# Interface variants of a minibinder against Pseudoalteromonas ZraP

The target was the signaling pathway modulator ZraP from Pseudoalteromonas, or possibly one domain of it. Its site was a largely helical surface combining aromatic side chains with several lysines.

Target sequence: MKLLSTLALVTALGVSTFSFTANAGPMGGQLEHSARLLLSDKGQKLLELTEAQQDQLKTIYADYKTAKKALKESGKEAHSTYREEMKALMAAPAFDKVQAQLLLEKGQDKKQAWALLSMETRHKVFHVLNEEQRDKLQALKSRRSHKGHKKAN

Starting minibinder, 91 residues: SKKAKELIEYQLDLSDNLLIQAPFGMYLEAERLLDAAKAEARRVVLSGEVSKREAANQFKQRMREILRAVGAPDMISEVDGFVDDDFDDDD

This is the structural model for those sequences.
């Protein structure tokens, strides 16, 4: 059993869609950007991550990558089916509204699945880190003026 | 170089987030365009003719063009947020 699955927490599905906005929070932005920092030796030393936190993050991001690949593959299959069904819908002598509605719903389901994966992964990463580590991560992501250097002054 | 290859592969991984969100009827066209852009980005990095930052920026620009072509210009802001430098350069 992976640590990510044992740490699975109920995610709130509100209008808060972290994957759709650049935001100022430590978990904002692309998950892949945080992964580069949290999985690197330098980032782990700067954030003072424990070995347990490092292992948890490795599992969380590995599961994210696997789930993302699965969404990409299932999306490809759904689009192929959609195209054939749309051709049939358009060729039919009468407009089949029920079928048209089903085709529209497939697109909505895909977007929801991606948003849910993103929100759930962000929530898992958030709860591996403590508040101080999250603050340091945000500082590193805002970057380039060597923000940790400024704080040390 | 190894760092350039790592940065471009990170960018290509990020681009799949946009493919997953592609307008439903445009997924196959978006995938085709993106696969071609990924192949070109890898070739550019392997050639060594431009810096890793320049290679990443070329790929980001190609992604903006793809998003316009498939009718998803609202997603261009996600591309603007792609990191085009390497944290490991502080290493």
């Amino acid at each position: 059993m992976k640590l990510l699955s044992t740490l699975a927490l109920v995610t709130a599905l509100g209008v808060s869609t972290f994957s759709f906005t650049a935001n100022a929070g430590p978990m904002g932005g692309q998950l892949e950007h945080s992964a580069r920092l949290l999985l690197s030796d330098k980032g782990q030393k700067l954030l003072e991550l424990t070995e347990a936190q490092q292992d948890q993050l490795k599992t969380i991001y590995a599961d994210y990558k696997t789930a993302k690949k699965a969404l990409k593959e299932s999306g490809k299959e759904a689009h192929s089916t959609y195209r054939e069904e749309m051709k049939a819908l358009m060729a039919a002598p009468a407009f089949d509204k029920v079928q048209a509605q089903l085709l529209l719903e497939k697109g909505q389901d895909k977007k929801q699945a991606w948003a849910l994966l993103s929100m759930e992964t962000r929530h898992k990463v958030f709860h591996v880190l403590n508040e101080e580590q999250r603050d340091k991560l945000q500082a590193l992501k805002s970057r380039r003026s060597h923000k940790g250097h400024k704080k040390a002054n | 170089s190894k760092k350039a290859k790592e940065l471009i592969e990170y960018q290509l991984d990020l681009s799949d987030n946009l493919l997953i969100q592609a307008p439903f009827g445009m997924y196959l066209e978006a995938e085709r365009l993106l696969d071609a852009a990924k192949a070109e980005a890898r070739r550019v990095v392997l050639s060594g003719e431009v810096s890793k930052r320049e290679a990443a920026n070329q790929f980001k620009q190609r992604m903006r063009e793809i998003l316009r072509a498939v009718g998803a210009p609202d997603m261009i802001s996600e591309v603007d947020g792609f990191v085009d430098d390497d944290f490991d350069d502080d290493d």

In the starting model, binder helix 1 ran from target Glu32, His33 and Arg36 toward Lys68, Lys72 and Trp114. The following loop and helix 2 met the target around Lys76, His79 and Tyr82. Each trial was made from, and compared with, the best design so far, termed the parent. All structures, and every gain, loss or lack of change, were computed rather than measured.

## Helix 1 and the adjoining loop

In trial 1, D16Q was predicted to be very harmful. Binder Asp16, on helix 1, had rested against target Lys72 and formed a salt bridge with it, whereas the variant could not be placed reliably on the target. Glutamine can form hydrogen bonds but has no charge, which suggested that this lysine was better served by a carboxylate.

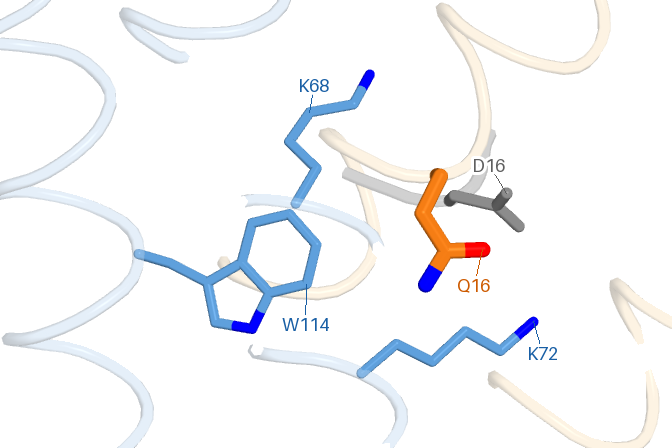
D16Q with target Lys68, Lys72 and Trp114, showing the old side chain in gray, the new one in orange and target residues in blue. Dashes in these pictures mark polar contacts in a single prediction; the text goes by what most predictions agree on, which may be fewer bonds.

Trial 2 introduced I20L/G81S, which was predicted to be tolerated without clear benefit, so the parent was kept. On helix 1, Leu20 preserved the isoleucine's contacts with target Lys68, Leu71, Lys72 and Trp114, but not its backbone hydrogen bond to Lys110. Binder Asp13 lost both its salt bridge with target Lys68 and its unfavorable proximity to Glu32, changes that may have partly offset each other. Position 81, on helix 4, made no lasting target contact with either residue.

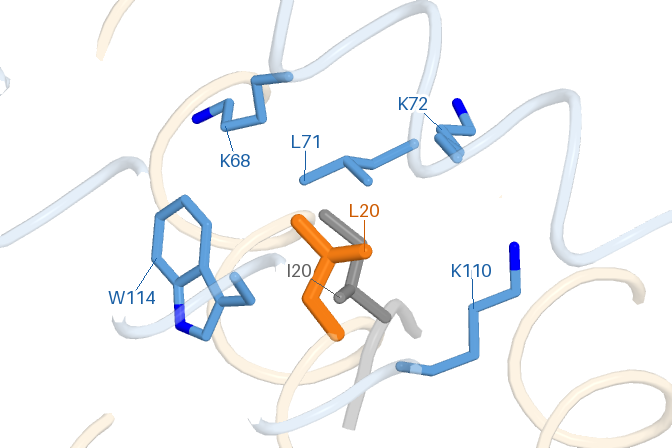
I20L among target Lys68, Leu71, Lys72, Lys110 and Trp114.

The I20L/K52L variant of trial 3 was predicted to bind more weakly. Binder Leu20 and Asp13 behaved as in trial 2, and position 52, on helix 3, had no steady contact with the target before or after. The contacts did not clearly explain the different outcomes, although replacing a lysine with a hydrophobic residue might have affected the binder itself.

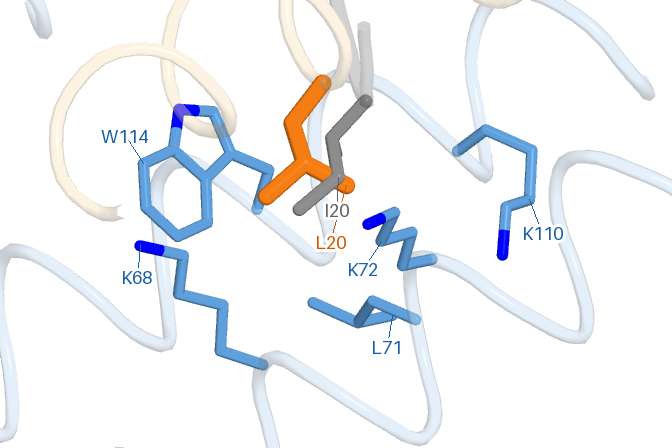
I20L in trial 3, with target Lys68, Leu71, Lys72, Lys110 and Trp114.

E6Q, in trial 4, was predicted to be harmless but no improvement, and was not retained. Binder Glu6, early in helix 1, had only grazed target Arg36, and Gln6 had no persistent partner. Unlike Asp16, this marginal acid apparently contributed little.

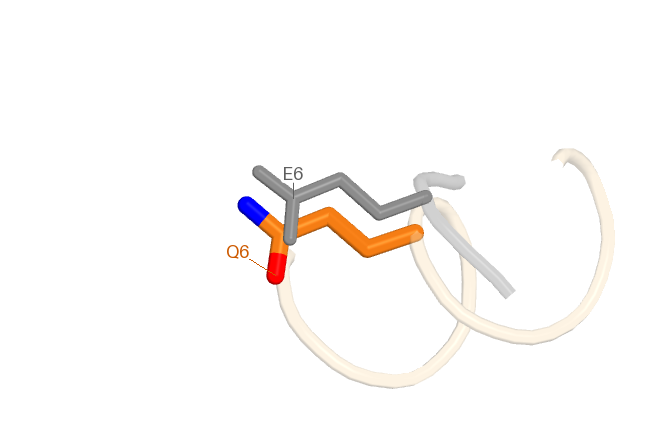
E6Q, with no target residue near enough to be drawn.

Trial 5 tested P23K, and the mutation was predicted to be severely damaging. Binder Pro23, in the loop after helix 1, had made only glancing contact with target His79, yet the variant gave no dependable model of the complex. Proline restricts the backbone and may have held the loop in shape. A positive charge may also have been poorly suited to this lysine-rich region.

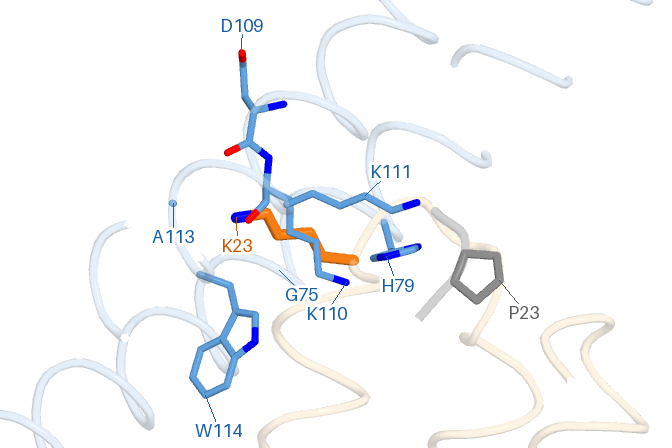
P23K laid onto the parent's pose, with target residues including Gly75, His79, Lys110 and Trp114.

In trial 6, L7W/I20Y was predicted to be harmful. Binder position 7, on helix 1, merely brushed target Arg36 with either side chain. Tyr20 lay against target Lys72 and Trp114 and hydrogen-bonded to the Lys72 backbone, but lacked the isoleucine's contacts with Lys68, Leu71 and Lys110. The binder shifted, and its Asp16, Gln21 and Tyr27 lost packing against target Lys72, Trp114 and Lys76, respectively. The tyrosine ring was perhaps too bulky, though its effect was not separated from that of L7W.

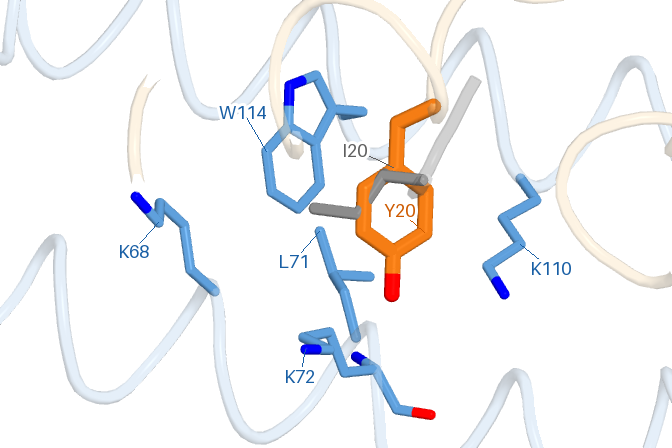
I20Y beside target Lys68, Leu71, Lys72, Lys110 and Trp114.

G25A/M63L, in trial 7, was predicted to be helpful, and this variant became the parent. Binder Ala25, in the loop, skimmed target His79 and Tyr82 just as glycine had, while position 63, on helix 3, remained without a regular target contact. The interface therefore offered no explanation. Alanine might have stiffened the loop, or leucine improved the binder's own packing, but neither was tested alone.

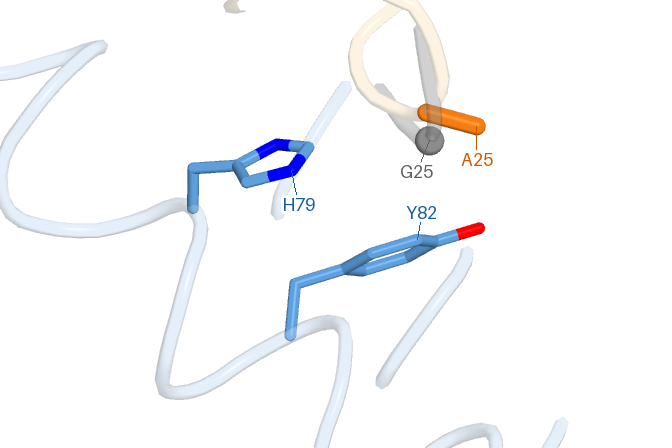
G25A with target His79 and Tyr82.

## The region around target Glu32 and Lys68

Trial 8 introduced N17D, and the variant was predicted to bind much more weakly. Binder Asn17, on helix 1, had hydrogen-bonded to both target Glu32 and Lys68 while leaning on Trp114. No credible binding arrangement emerged with aspartate. An amide can donate to an acid and accept from a lysine, whereas the similarly sized carboxylate lacks a donor and would probably repel Glu32.

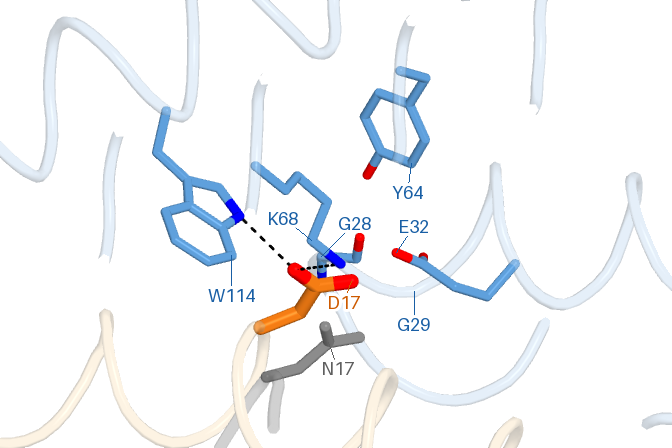
N17D with target residues including Glu32, Tyr64, Lys68 and Trp114.

In trial 9, Q61R/F82W was predicted to be advantageous, and both mutations were carried forward. Neither binder position 61, on helix 3, nor position 82, in the C-terminal loop, engaged the target consistently before or after. A new contact appeared between binder Glu78 and target Gly28. The benefit may thus have been indirect, and it could not be assigned to either mutation.

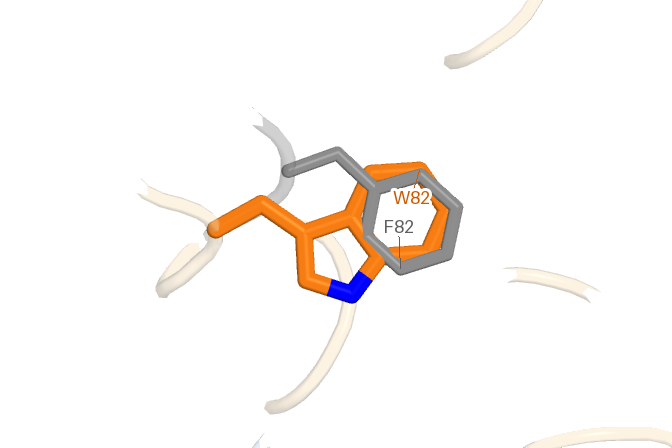
F82W, with no target residue within drawing range.

The N17Y/L28A pair of trial 10 was predicted to be highly damaging, leaving the binder's placement uncertain. Tyrosine replaced the compact amide that had linked target Glu32 and Lys68, while alanine shortened a helix 2 side chain that had touched target Lys76 and His79. Either change could have been responsible, although the result agreed with trial 8 in suggesting a specific need for asparagine at position 17.

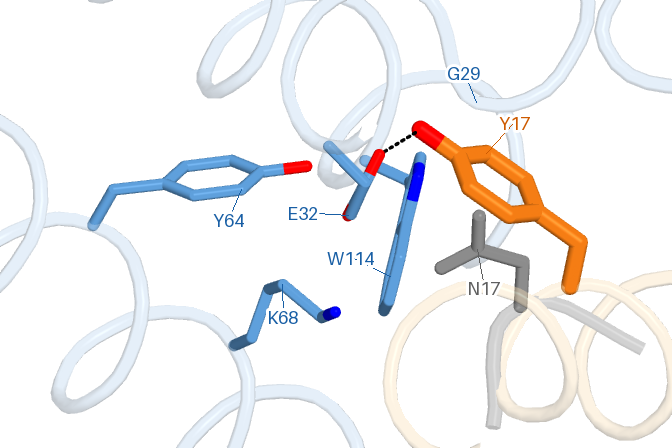
N17Y with target Gly29, Glu32, Tyr64, Lys68 and Trp114.

With L12E, the trial 11 variant was predicted to bind more tightly, and it replaced the parent. Position 12, on helix 1, had no stable target contact as leucine or glutamate, but the binder moved. Its Trp82 now lay against target Gln30 and Glu32, and its Asp13 contacted Glu32 without the earlier close approach of like charges. Binder Asp13 gave up a backbone hydrogen bond to target Lys68, and binder Leu14 parted from target Gly29. The gain plausibly came from this reseating, though the contacts did not reveal why glutamate prompted it.

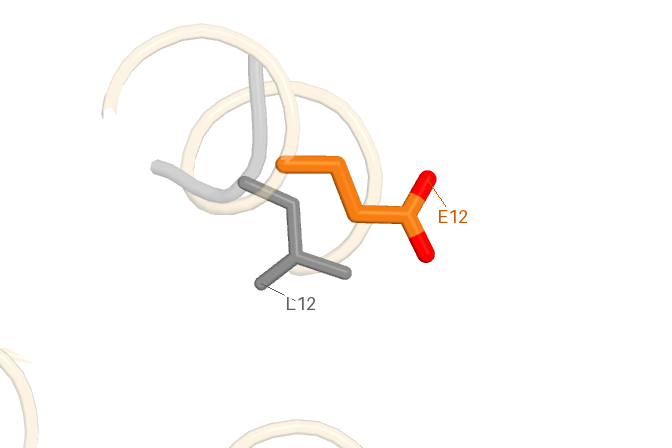
L12E, with no target residue close enough to appear.

## The flanks near target His79 and Arg36

In trial 12, P23Y was predicted to be strongly harmful. Binder Pro23 had no sustained target contact in this parent, whereas Tyr23 reached target Gly75, Lys76 and His79. The binder shifted, giving its Leu14 contacts with target Gln30 and Glu32 and restoring the Asp13 backbone hydrogen bond to target Lys68. However, Asp13 lost its Lys68 salt bridge and Glu32 contact, and binder Leu19 left target Lys72. Together with P23K, this suggested that the loop geometry set by proline mattered more than additional contacts.

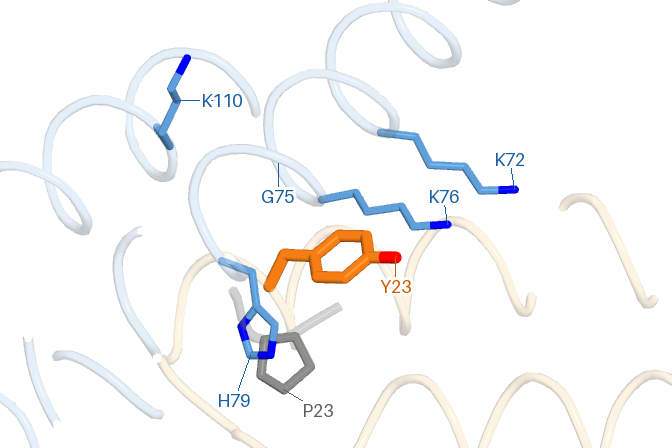
P23Y with target Lys72, Gly75, Lys76, His79 and Lys110.

Trial 13 combined Y10S/A22E, which was predicted to be very damaging, and no well-defined complex was obtained. Binder Tyr10, on helix 1, had spread across target Glu32, His33 and Arg36, and binder Ala22, in the loop, had made a backbone hydrogen bond to target Lys110. Serine was probably too small to cover the same surface, and glutamate may have disturbed the loop, but their effects were not separable.

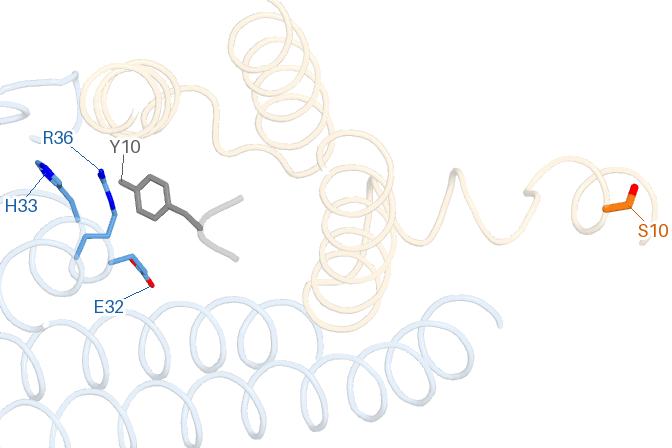
Y10S laid onto the parent's pose, with target Glu32, His33 and Arg36.

The Q21A/D85M variant of trial 14 was predicted to bind far more weakly. At the end of helix 1, binder Gln21 had rested on target Trp114, whereas Ala21 met target Phe18 in a shifted complex. In the C-terminal loop, Met85 reached target His33 and Arg36, where the parent's Asp85 had lacked a steady partner. Binder Leu14 gained target Gln30, but binder Ile20 and Trp82 lost target Leu71 and Glu32, respectively, and binder Asp86 lost its salt bridge to target Arg36. The new contacts apparently failed to compensate, whichever mutation drove the shift.

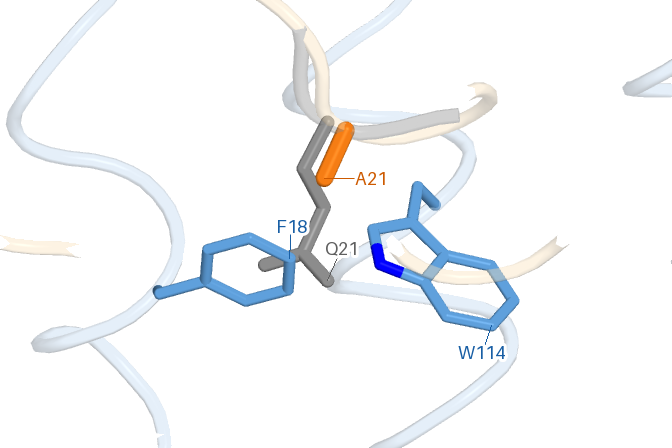
Q21A with target Phe18 and Trp114, the parent being laid onto the variant's pose.

Y10H, in trial 15, was predicted to be markedly harmful. Binder His10 kept the tyrosine's contact with target Arg36 but no longer reached Glu32 or His33. Binder Phe87 also lost target Arg36, while binder Tyr27 gained a hydrogen bond to the backbone of target Lys76. In line with trial 13, this single mutation suggested that the patch needed a larger ring than histidine provides.

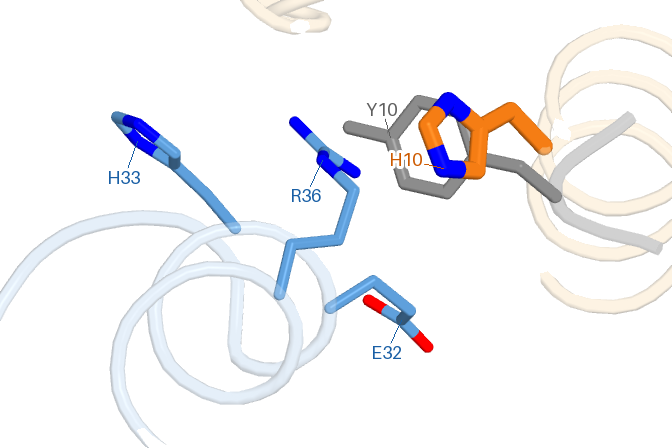
Y10H beside target Glu32, His33 and Arg36.

## The interface as a whole

The best design was that of trial 11, carrying L12E/G25A/Q61R/M63L/F82W. It was predicted to bind far more tightly than the start, and its interface was modelled with confidence.

Final sequence: SKKAKELIEYQEDLSDNLLIQAPFAMYLEAERLLDAAKAEARRVVLSGEVSKREAANQFKRRLREILRAVGAPDMISEVDGWVDDDFDDDD

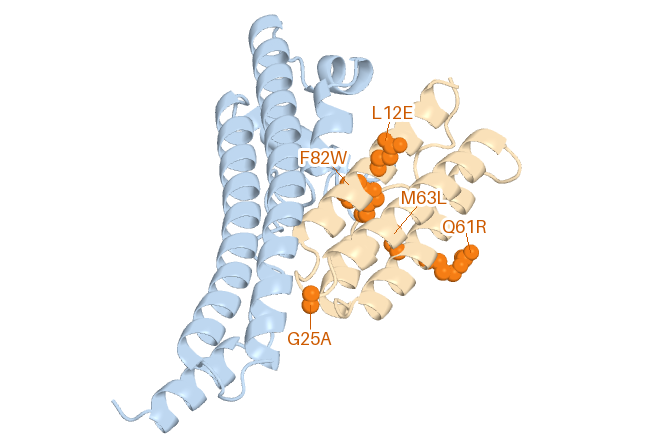
The final complex, with the target in pale blue, the binder in pale orange and side chains that differ from the start as orange spheres.

The predictions favored a binder whose helix 1 presented a large aromatic ring at position 10 to target Glu32, His33 and Arg36, an acid at 16 to Lys72, and a small amide at 17 between Glu32 and Lys68. Evidence from paired mutations also supported a branched aliphatic residue at 20 and glutamine at 21, both against target Trp114. Proline was preferred at loop position 23 despite its minimal contact. Binder Phe24, Tyr27 and Glu31 covered the region around target Lys76 and His79, and binder Asp13 and Asp86 paired with target Lys68 and Arg36, although these positions were never varied.

The predicted gains came from positions that had little or no target contact when mutated. The models therefore favored preserving the central contacts while adjusting their surroundings, and disfavored neutralizing binder Asp16, charging Asn17, shrinking Tyr10, replacing Pro23 or, less certainly, placing bulky rings at 17 and 20.